# An antibody Fv against the helical face of a WXG100 protein

The surface covered by this antibody Fv is formed by two helical stretches of its target, a WXG100 family type VII secretion target protein from Streptosporangiales. Leucine and alanine side chains offer nonpolar surface there, among charged and polar neighbors.

Target sequence: MLPAVIAQQLGQLGVDLDQAVRRLGELEQTAIEAEAAYKVKFSQVFRGASGSVEDRKQQAVAECDAEWRNWSLAASAVHVQKEHMKALHARIDVGRSLASTARAEASLAGSGITP

Starting Fv: VH: EVQLVQSGAEVKKPGASVKVSCKASGYIFLLYAIHWVRQAPGQGLEWIGYINLLLDEITYRRKFQGRVTMTADTSTSTVYMELSSLRSEDTAVYYCARSGAEPTFGYFDYWGQGTLVTVSS VL: DVQVTQSPSSLSASVGDRVTITCRSSQSLLYDGGNNLLSWYLHKPGKAPQLLIYEASKRASGVPDRFSGSGSGTDFTLTISSLQPEDFATYYCQQSLHTPWTFGQGTKVEIK

Here is the predicted structure of the unmutated complex.
């Protein structure tokens, strides 16, 4: 593989990583907001409910189903994005290894020694 | 209060492009998908596609593939739909509508007010 | 594409009448966990559509008791138990299990 092709691929991976970092920040903020929305609503429903502690808890669970699912989904999106970033880092590491190998091969060819 | 506010009516010539905006407020923007639906005069509702912000997915109905682009600006909580190579049959009211990000919330609970796009020579 | 077909295409009715609209899907809309991913909307000229029923039978917030939905798999029904003046509109069913999402052709409910 040509060194110029490797350099272009590493450049694109750098752009992809920068975009992934911004997206992770947005997803983490969304997860924080979803958690807060769930906990605030749970407290409001529980405090306003009647009956035993268990009755009030069950009412809050039922009334906050959407908020709980939203928080769960937001947390899952953060996890998926972190796995995507691990994959990008691994591809960058491969690209660095290819670039190092290409430089070593060029140096050997210039010296008249072939592997 | 959940609101979807769309940009104003547009008059275009055949072959032009139109970009309609849908500004969301009153909810956590990234948790939901935004869909675009249109109604041509005398016709029913037609689904165009969606942008699912939580899952980072975009899907267009096949008949619009290649002519439609949906984008989002998270800083302004705004989704855009751009339709190019306009034809007279693209004359319609265009709506944005919100759904949940997962299949069990796959219904349109809030709608924009609609944007009339008129394509005429 | 999954087709959803409404019947009738139009009907005339008086205030107080019971109205039934059917929606038939070319494929099952039953999703994992037993939910049918079919919704019903009311649409008046110059207004945005309004959600009435989701998951075949669940009434959206603020929707009056006179609206009910039923059905499973491929066959679904919207029932309006006693028509009110504000109910004269076009009604759409919509499936959301299969991409592309599709609407029925609409049922126009007109004053007799």
């Amino acid at each position: 593989m040509l060194p110029a092709v490797i350099a272009q691929q590493l450049g694109q991976l750098g752009v992809d990583l920068d975009q992934a970092v911004r997206r992770l920040g947005e997803l983490e903020q969304t997860a924080i907001e979803a958690e807060a929305a769930y906990k605030v609503k749970f407290s409001q429903v529980f405090r306003g409910a009647s009956g035993s502690v268990e009755d009030r808890k069950q009412q809050a669970v039922a009334e906050c189903d959407a908020e709980w699912r939203n928080w769960s989904l937001a947390a899952s999106a953060v996890h998926v994005q972190k796995e995507h970033m691990k994959a990008l880092h691994a591809r960058i590491d491969v690209g660095r290894s290819l670039a190092s190998t290409a430089r070593a091969e060029a140096s050997l060819a210039g010296s008249g020694i072939t592997p | 209060e959940v609101q979807l506010v769309q940009s104003g009516a547009e008059v275009k010539k055949p072959g032009a492009s139109v970009k309609v905006s849908c500004k969301a407020s009153g909810y956590i923007f990234l948790l939901y998908a935004i869909h675009w639906v249109r109604q041509a005069p005398g016709q029913g509702l037609e689904w165009i596609g969606y942008i699912n912000l939580l899952l980072d997915e975009i899907t267009y109905r096949r008949k619009f593939q290649g002519r439609v682009t949906m984008t989002a600006d998270t800083s302004t909580s705004t989704v855009y739909m751009e339709l190019s190579s306009l034809r007279s049959e693209d004359t319609a009211v265009y709506y944005c509508a919100r759904s949940g990000a997962e299949p069990t919330f796959g219904y349109f609970d809030y709608w924009g007010q609609g944007t009339l796009v008129t394509v005429s020579s | 594409d999954v087709q959803v077909t409404q019947s009738p295409s139009s009907l005339s009715a008086s205030v107080g009448d019971r109205v039934t609209i059917t929606c038939r899907s070319s494929q099952s809309l039953l999703y994992d966990g037993g939910n049918n991913l079919l919704s019903w909307y009311l649409h008046k000229p110059g207004k945005a559509p309004q959600l009435l029923i989701y998951e075949a039978s669940k009434r959206a917030s603020g929707v009056p008791d006179r609206f009910s939905g039923s059905g499973s798999g491929t066959d679904f029904t919207l029932t309006i138990s006693s028509l009110q003046p504000e109910d004269f509109a076009t009604y759409y069913c919509q499936q959301s299990l299969h991409t592309p999402w599709t609407f029925g052709q609409g049922t126009k409910v007109e004053i007799k």

Every structure and outcome described here is a computational prediction, and none has been tested by experiment. Binder residues carry the prefix VH or VL, and target residues carry none. Numbering is sequential along each chain and follows no antibody convention.

All the starting contacts come from VH. In CDR-H1, VH Ile28, VH Leu30 and VH Leu31 gather around the target's Thr30, and VH Tyr32 hydrogen-bonds to Asn70. CDR-H2 meets Arg23, Leu73 and Ala77, CDR-H3 lies against Arg69 and Leu73, and the framework residue VH Thr74 reaches Glu26. Each mutant is made from, and compared with, the best design so far, called the incumbent.

## CDR-H1 and CDR-H3 around Asn70

The first mutant has proline in place of VH Tyr32, in CDR-H1, and is a far poorer predicted binder than the starting design. The tyrosine hydrogen-bonds to Asn70, whereas proline has no polar side chain and restricts the backbone. Either difference could matter, but the calculation cannot place the mutant reliably on the target, so there are no new contacts to inspect.

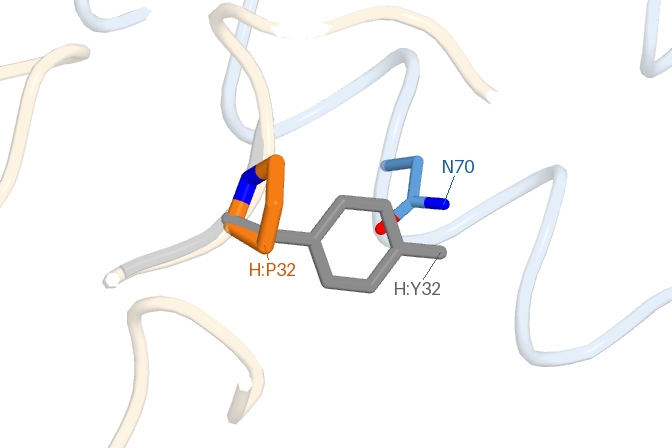
Proline (orange) in place of VH Tyr32 (gray), laid onto the incumbent's pose, with the target's Asn70 in blue. In every panel, a dashed line is a polar contact in that particular model; the text goes by what most predictions agree on, which may be fewer bonds.

Arginine in place of VH Phe105, in CDR-H3, scores above the incumbent. The phenylalanine rests against Arg69, while the arginine forms a hydrogen bond to Asn70. A long hydrogen-bond donor plausibly suits this polar patch better than an aromatic ring does. The change is carried forward.

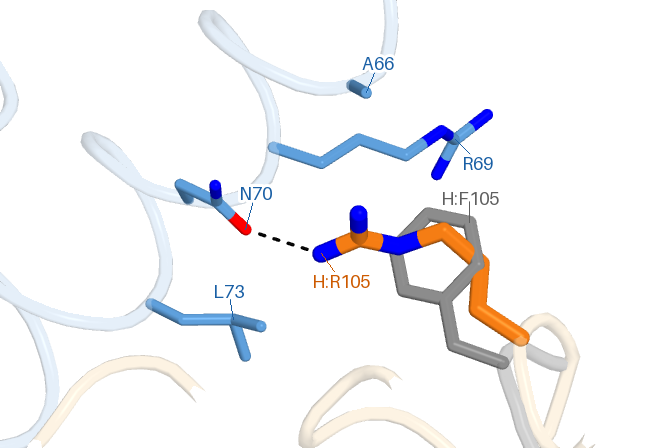
Arginine in place of VH Phe105, with the target's Ala66, Arg69, Asn70 and Leu73.

Serine in place of VH Tyr32 is strongly disfavored by the calculation. No dependable pose emerges. Serine keeps a hydroxyl group but is probably too short to reach Asn70 as tyrosine does. Together with the proline result, this suggests that the position needs the reach or bulk of the aromatic side chain, which is retained.

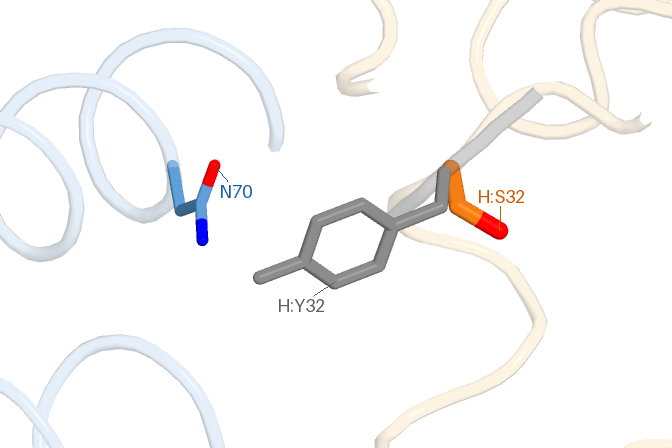
Serine in place of VH Tyr32, laid onto the incumbent's pose beside the target's Asn70.

## CDR-H2 and CDR-H3 around Leu73

With glycine in place of VH Leu54, in CDR-H2, the modelled interaction gets much weaker. The leucine lies against Leu73 and Ala77 and has a backbone hydrogen bond with Arg23, but the mutant's position on the target is uncertain. Glycine removes the nonpolar side chain and makes the backbone more flexible, and both effects may contribute.

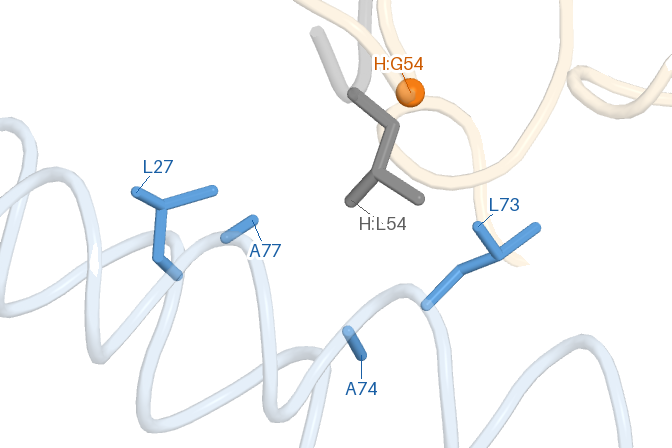
Glycine in place of VH Leu54, laid onto the incumbent's pose, with the target's Leu27, Leu73, Ala74 and Ala77.

Isoleucine in place of VH Glu102, in CDR-H3, is predicted to be deleterious. In the incumbent, the glutamate forms a salt bridge with Arg69 and leans on Leu73. Isoleucine cannot pair with a charge and only grazes Leu73, and the hydrogen bond from VH Tyr32 to Asn70 also disappears. The mutant seems to give up polar interactions without gaining useful packing.

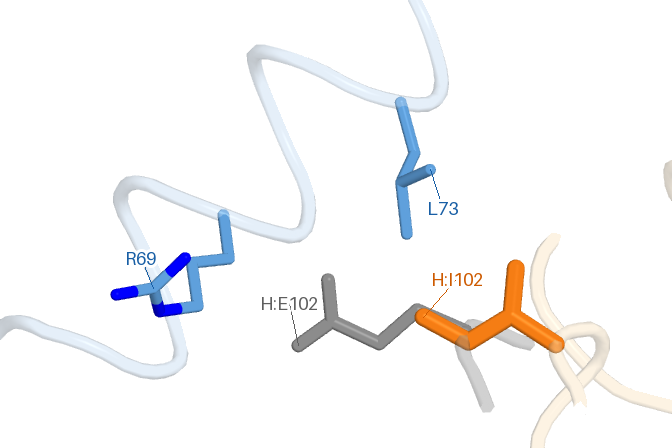
Isoleucine in place of VH Glu102, with the target's Arg69 and Leu73.

## CDR-H1 and CDR-H2 beside Glu26 and Arg23

The mutant with lysine in place of VH Leu30, in CDR-H1, scores below the incumbent. The leucine covers Glu26 and Thr30. Lysine exchanges this packing for a salt bridge with Glu26, and VH Thr74 loses its hydrogen bond to that same glutamate. An exposed salt bridge competes with water and requires a flexible side chain to become ordered, so it may not repay the contacts it replaces.

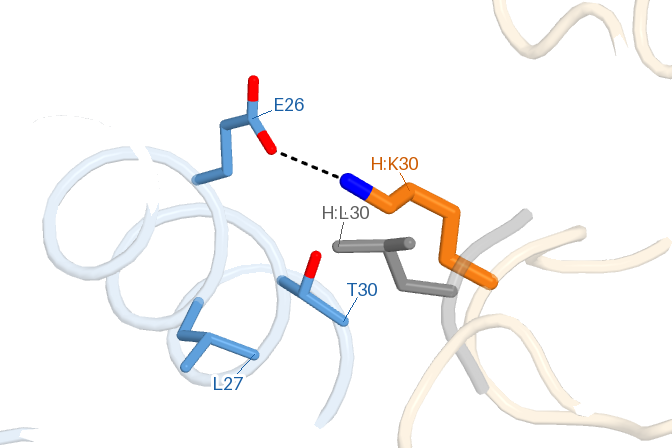
Lysine in place of VH Leu30, with the target's Glu26, Leu27 and Thr30.

Arginine in place of VH Leu53, in CDR-H2, gives a better predicted binder. The incumbent's leucine makes only glancing contact with Arg23, whereas the arginine has a backbone hydrogen bond with it. There are apparent costs: two positive charges now lie close together, and the bond from VH Thr74 to Glu26 is lost here too. The backbone hydrogen bond may outweigh them, although the contacts do not settle the matter. The incumbent now carries both VH Arg53 and VH Arg105.

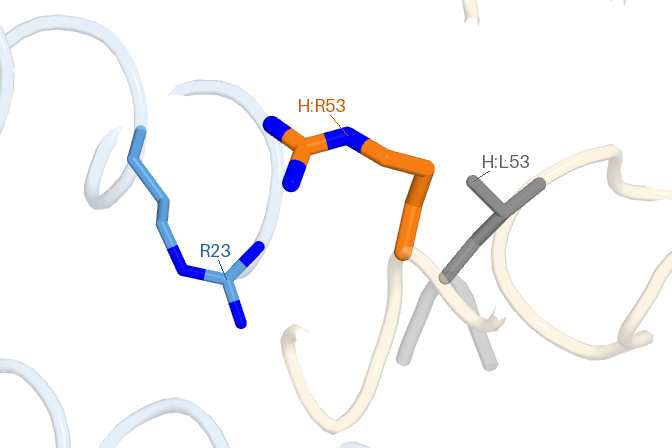
Arginine in place of VH Leu53, with the target's Arg23.

## The loops along the helix from Arg69 to Ala77

Alanine in place of VH Glu102 weakens the modelled interaction. The glutamate both lies against Arg69 and pairs with its charge, while alanine merely brushes Leu73. The Fv also shifts on the target, and VH Leu31 loses contact with Ala34. As with isoleucine, removal of the salt bridge is a likely cause.

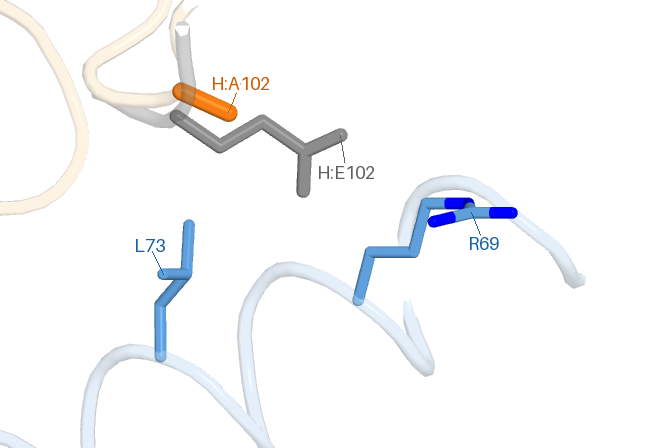
Alanine in place of VH Glu102, with the target's Arg69 and Leu73.

Serine in place of VH Gly100, in CDR-H3, is favored by the calculation. Neither residue makes a consistent contact with the target. Elsewhere, VH Arg105 comes close to the like-charged Arg69 and VH Leu31 loses its contact with Ala34, so the contacts do not explain the gain. Serine permits fewer backbone conformations than glycine and might steady the loop, but that is conjecture. VH Ser100 joins the two arginines in the incumbent.

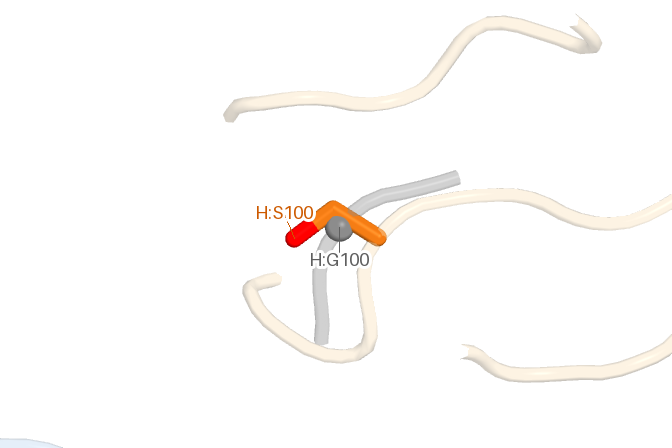
Serine in place of VH Gly100, with no target residue near enough to be drawn.

With aspartate in place of VH Leu54, the Fv scores far below the incumbent. The leucine still rests on Leu73 and Ala77 and keeps its backbone bond with Arg23, whereas the mutant has no trustworthy pose. Aspartate is branched like leucine, but its charge is costly to bury against nonpolar groups. The glycine and aspartate results both point to a need for hydrophobic packing here.

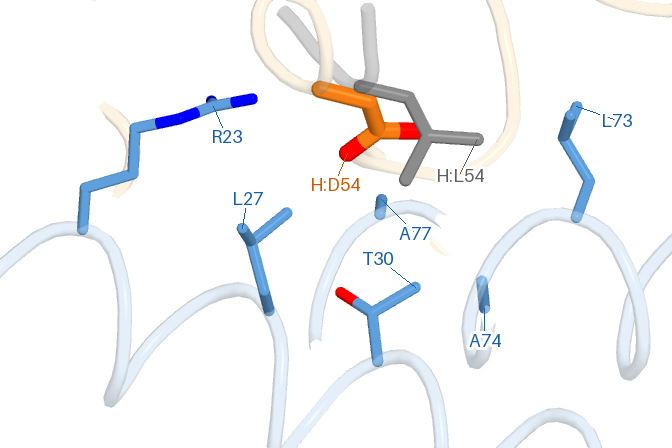
Aspartate in place of VH Leu54, laid onto the incumbent's pose, with target residues including Arg23, Leu73 and Ala77.

Tryptophan in place of VH Ala101, in CDR-H3, is predicted to be strongly deleterious. The alanine scarcely reaches Leu73. Tryptophan packs against it, and VH Arg105 is no longer close to Arg69. Both differences look helpful, which leaves the outcome unexplained by the contacts. One possibility is that the loop cannot hold so large a ring without strain.

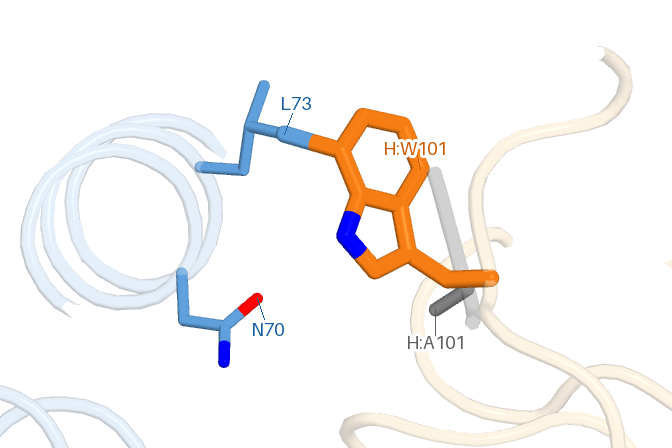
Tryptophan in place of VH Ala101, with the target's Asn70 and Leu73.

Isoleucine in place of VH Glu102, made this time in the incumbent that includes VH Arg53 and VH Ser100, yields a far poorer predicted binder. The salt bridge with Arg69 is gone, and the Fv adopts a different pose, in which the isoleucine lies against Ser76 and Val80. The charge pair may therefore help to set where CDR-H3 sits along the helix. The penalty is larger than before, so the predicted cost of a change can depend on the sequence around it.

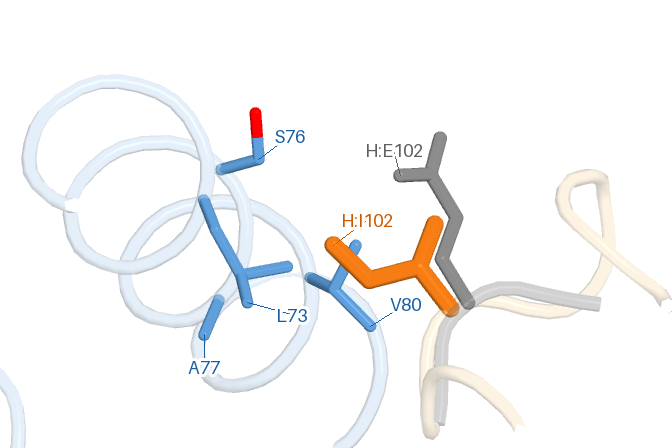
Isoleucine in place of VH Glu102, with the incumbent laid onto the new pose beside the target's Leu73, Ser76, Ala77 and Val80.

## The side chains facing Thr30 and Arg69

The calculation disfavors serine in place of VH Leu30. Both side chains touch Thr30, so no lost partner accounts for the result. Serine presumably covers less of the threonine's surface. Since lysine also scores below leucine, a nonpolar side chain of moderate size appears to suit this position.

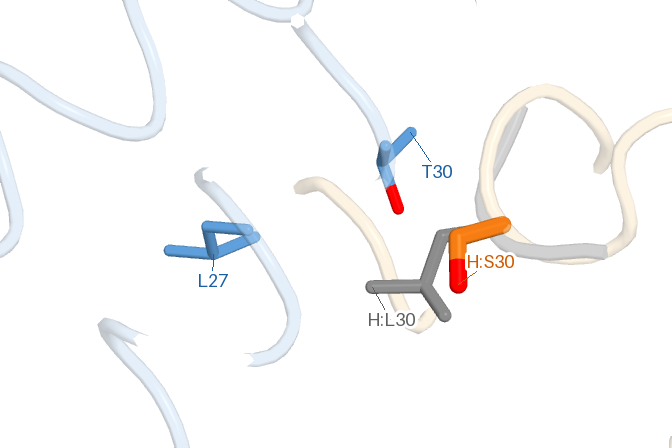
Serine in place of VH Leu30, with the target's Leu27 and Thr30.

With tryptophan in place of VH Glu102, the modelled interaction gets weaker. The ring lies against both Arg69 and Leu73, and VH Leu55 gains a contact with Leu73, but the salt bridge is lost. Small, branched and aromatic replacements all score below glutamate, which suggests that its charge matters more than the surface it covers.

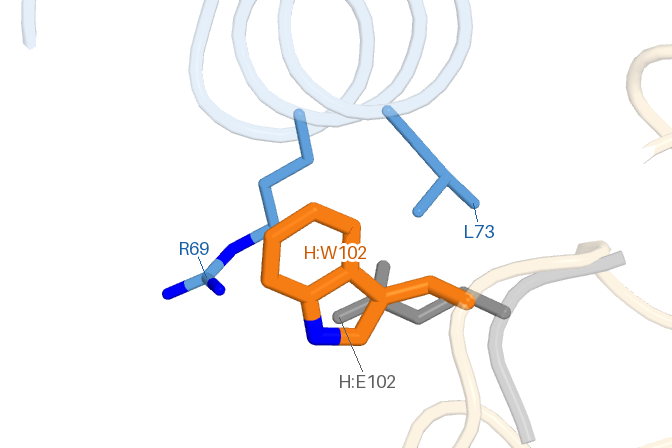
Tryptophan in place of VH Glu102, with the target's Arg69 and Leu73.

## The interface as a whole

The best design of the series has arginine in place of VH Leu53, serine in place of VH Gly100 and arginine in place of VH Phe105, with VL unchanged. It is a far better predicted binder than the starting Fv, and its interface is modelled with moderate confidence.

Final Fv: VH: EVQLVQSGAEVKKPGASVKVSCKASGYIFLLYAIHWVRQAPGQGLEWIGYINRLLDEITYRRKFQGRVTMTADTSTSTVYMELSSLRSEDTAVYYCARSSAEPTRGYFDYWGQGTLVTVSS VL: DVQVTQSPSSLSASVGDRVTITCRSSQSLLYDGGNNLLSWYLHKPGKAPQLLIYEASKRASGVPDRFSGSGSGTDFTLTISSLQPEDFATYYCQQSLHTPWTFGQGTKVEIK

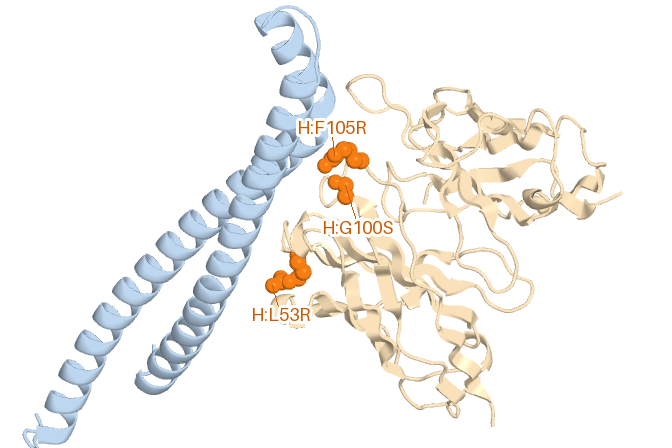
The whole final complex, with the target in pale blue, the binder in pale orange and the side chains that differ from the start as orange spheres.

Some contacts rearrange as the changes accumulate. In the final model, VH Arg53 also forms a salt bridge with Glu26, which may offset its closeness to Arg23. Neither VH Tyr32 nor VH Arg105 shows its earlier hydrogen bond to Asn70, so explanations that rest on those bonds remain tentative.

For this target, the predictions favor nonpolar packing supported by well-placed charges. The clearest preferences are for a hydrophobic side chain at VH position 54, against Leu73 and Ala77, and for glutamate at VH position 102, opposite Arg69. In CDR-H1, they favor leucine at VH position 30, over Thr30, and tyrosine at VH position 32. Arginine is preferred to the starting nonpolar residues at VH positions 53 and 105, where the facing surface is polar. Within CDR-H3, serine is preferred to glycine at VH position 100, and the small alanine to tryptophan at VH position 101.

The predictions argue against glycine or aspartate at VH position 54, proline or serine at VH position 32, lysine or serine at VH position 30, and nonpolar replacements for VH Glu102. They also disfavor adding bulk to CDR-H3 simply to cover Leu73, since both tryptophan mutants make that contact and both are poorer predicted binders.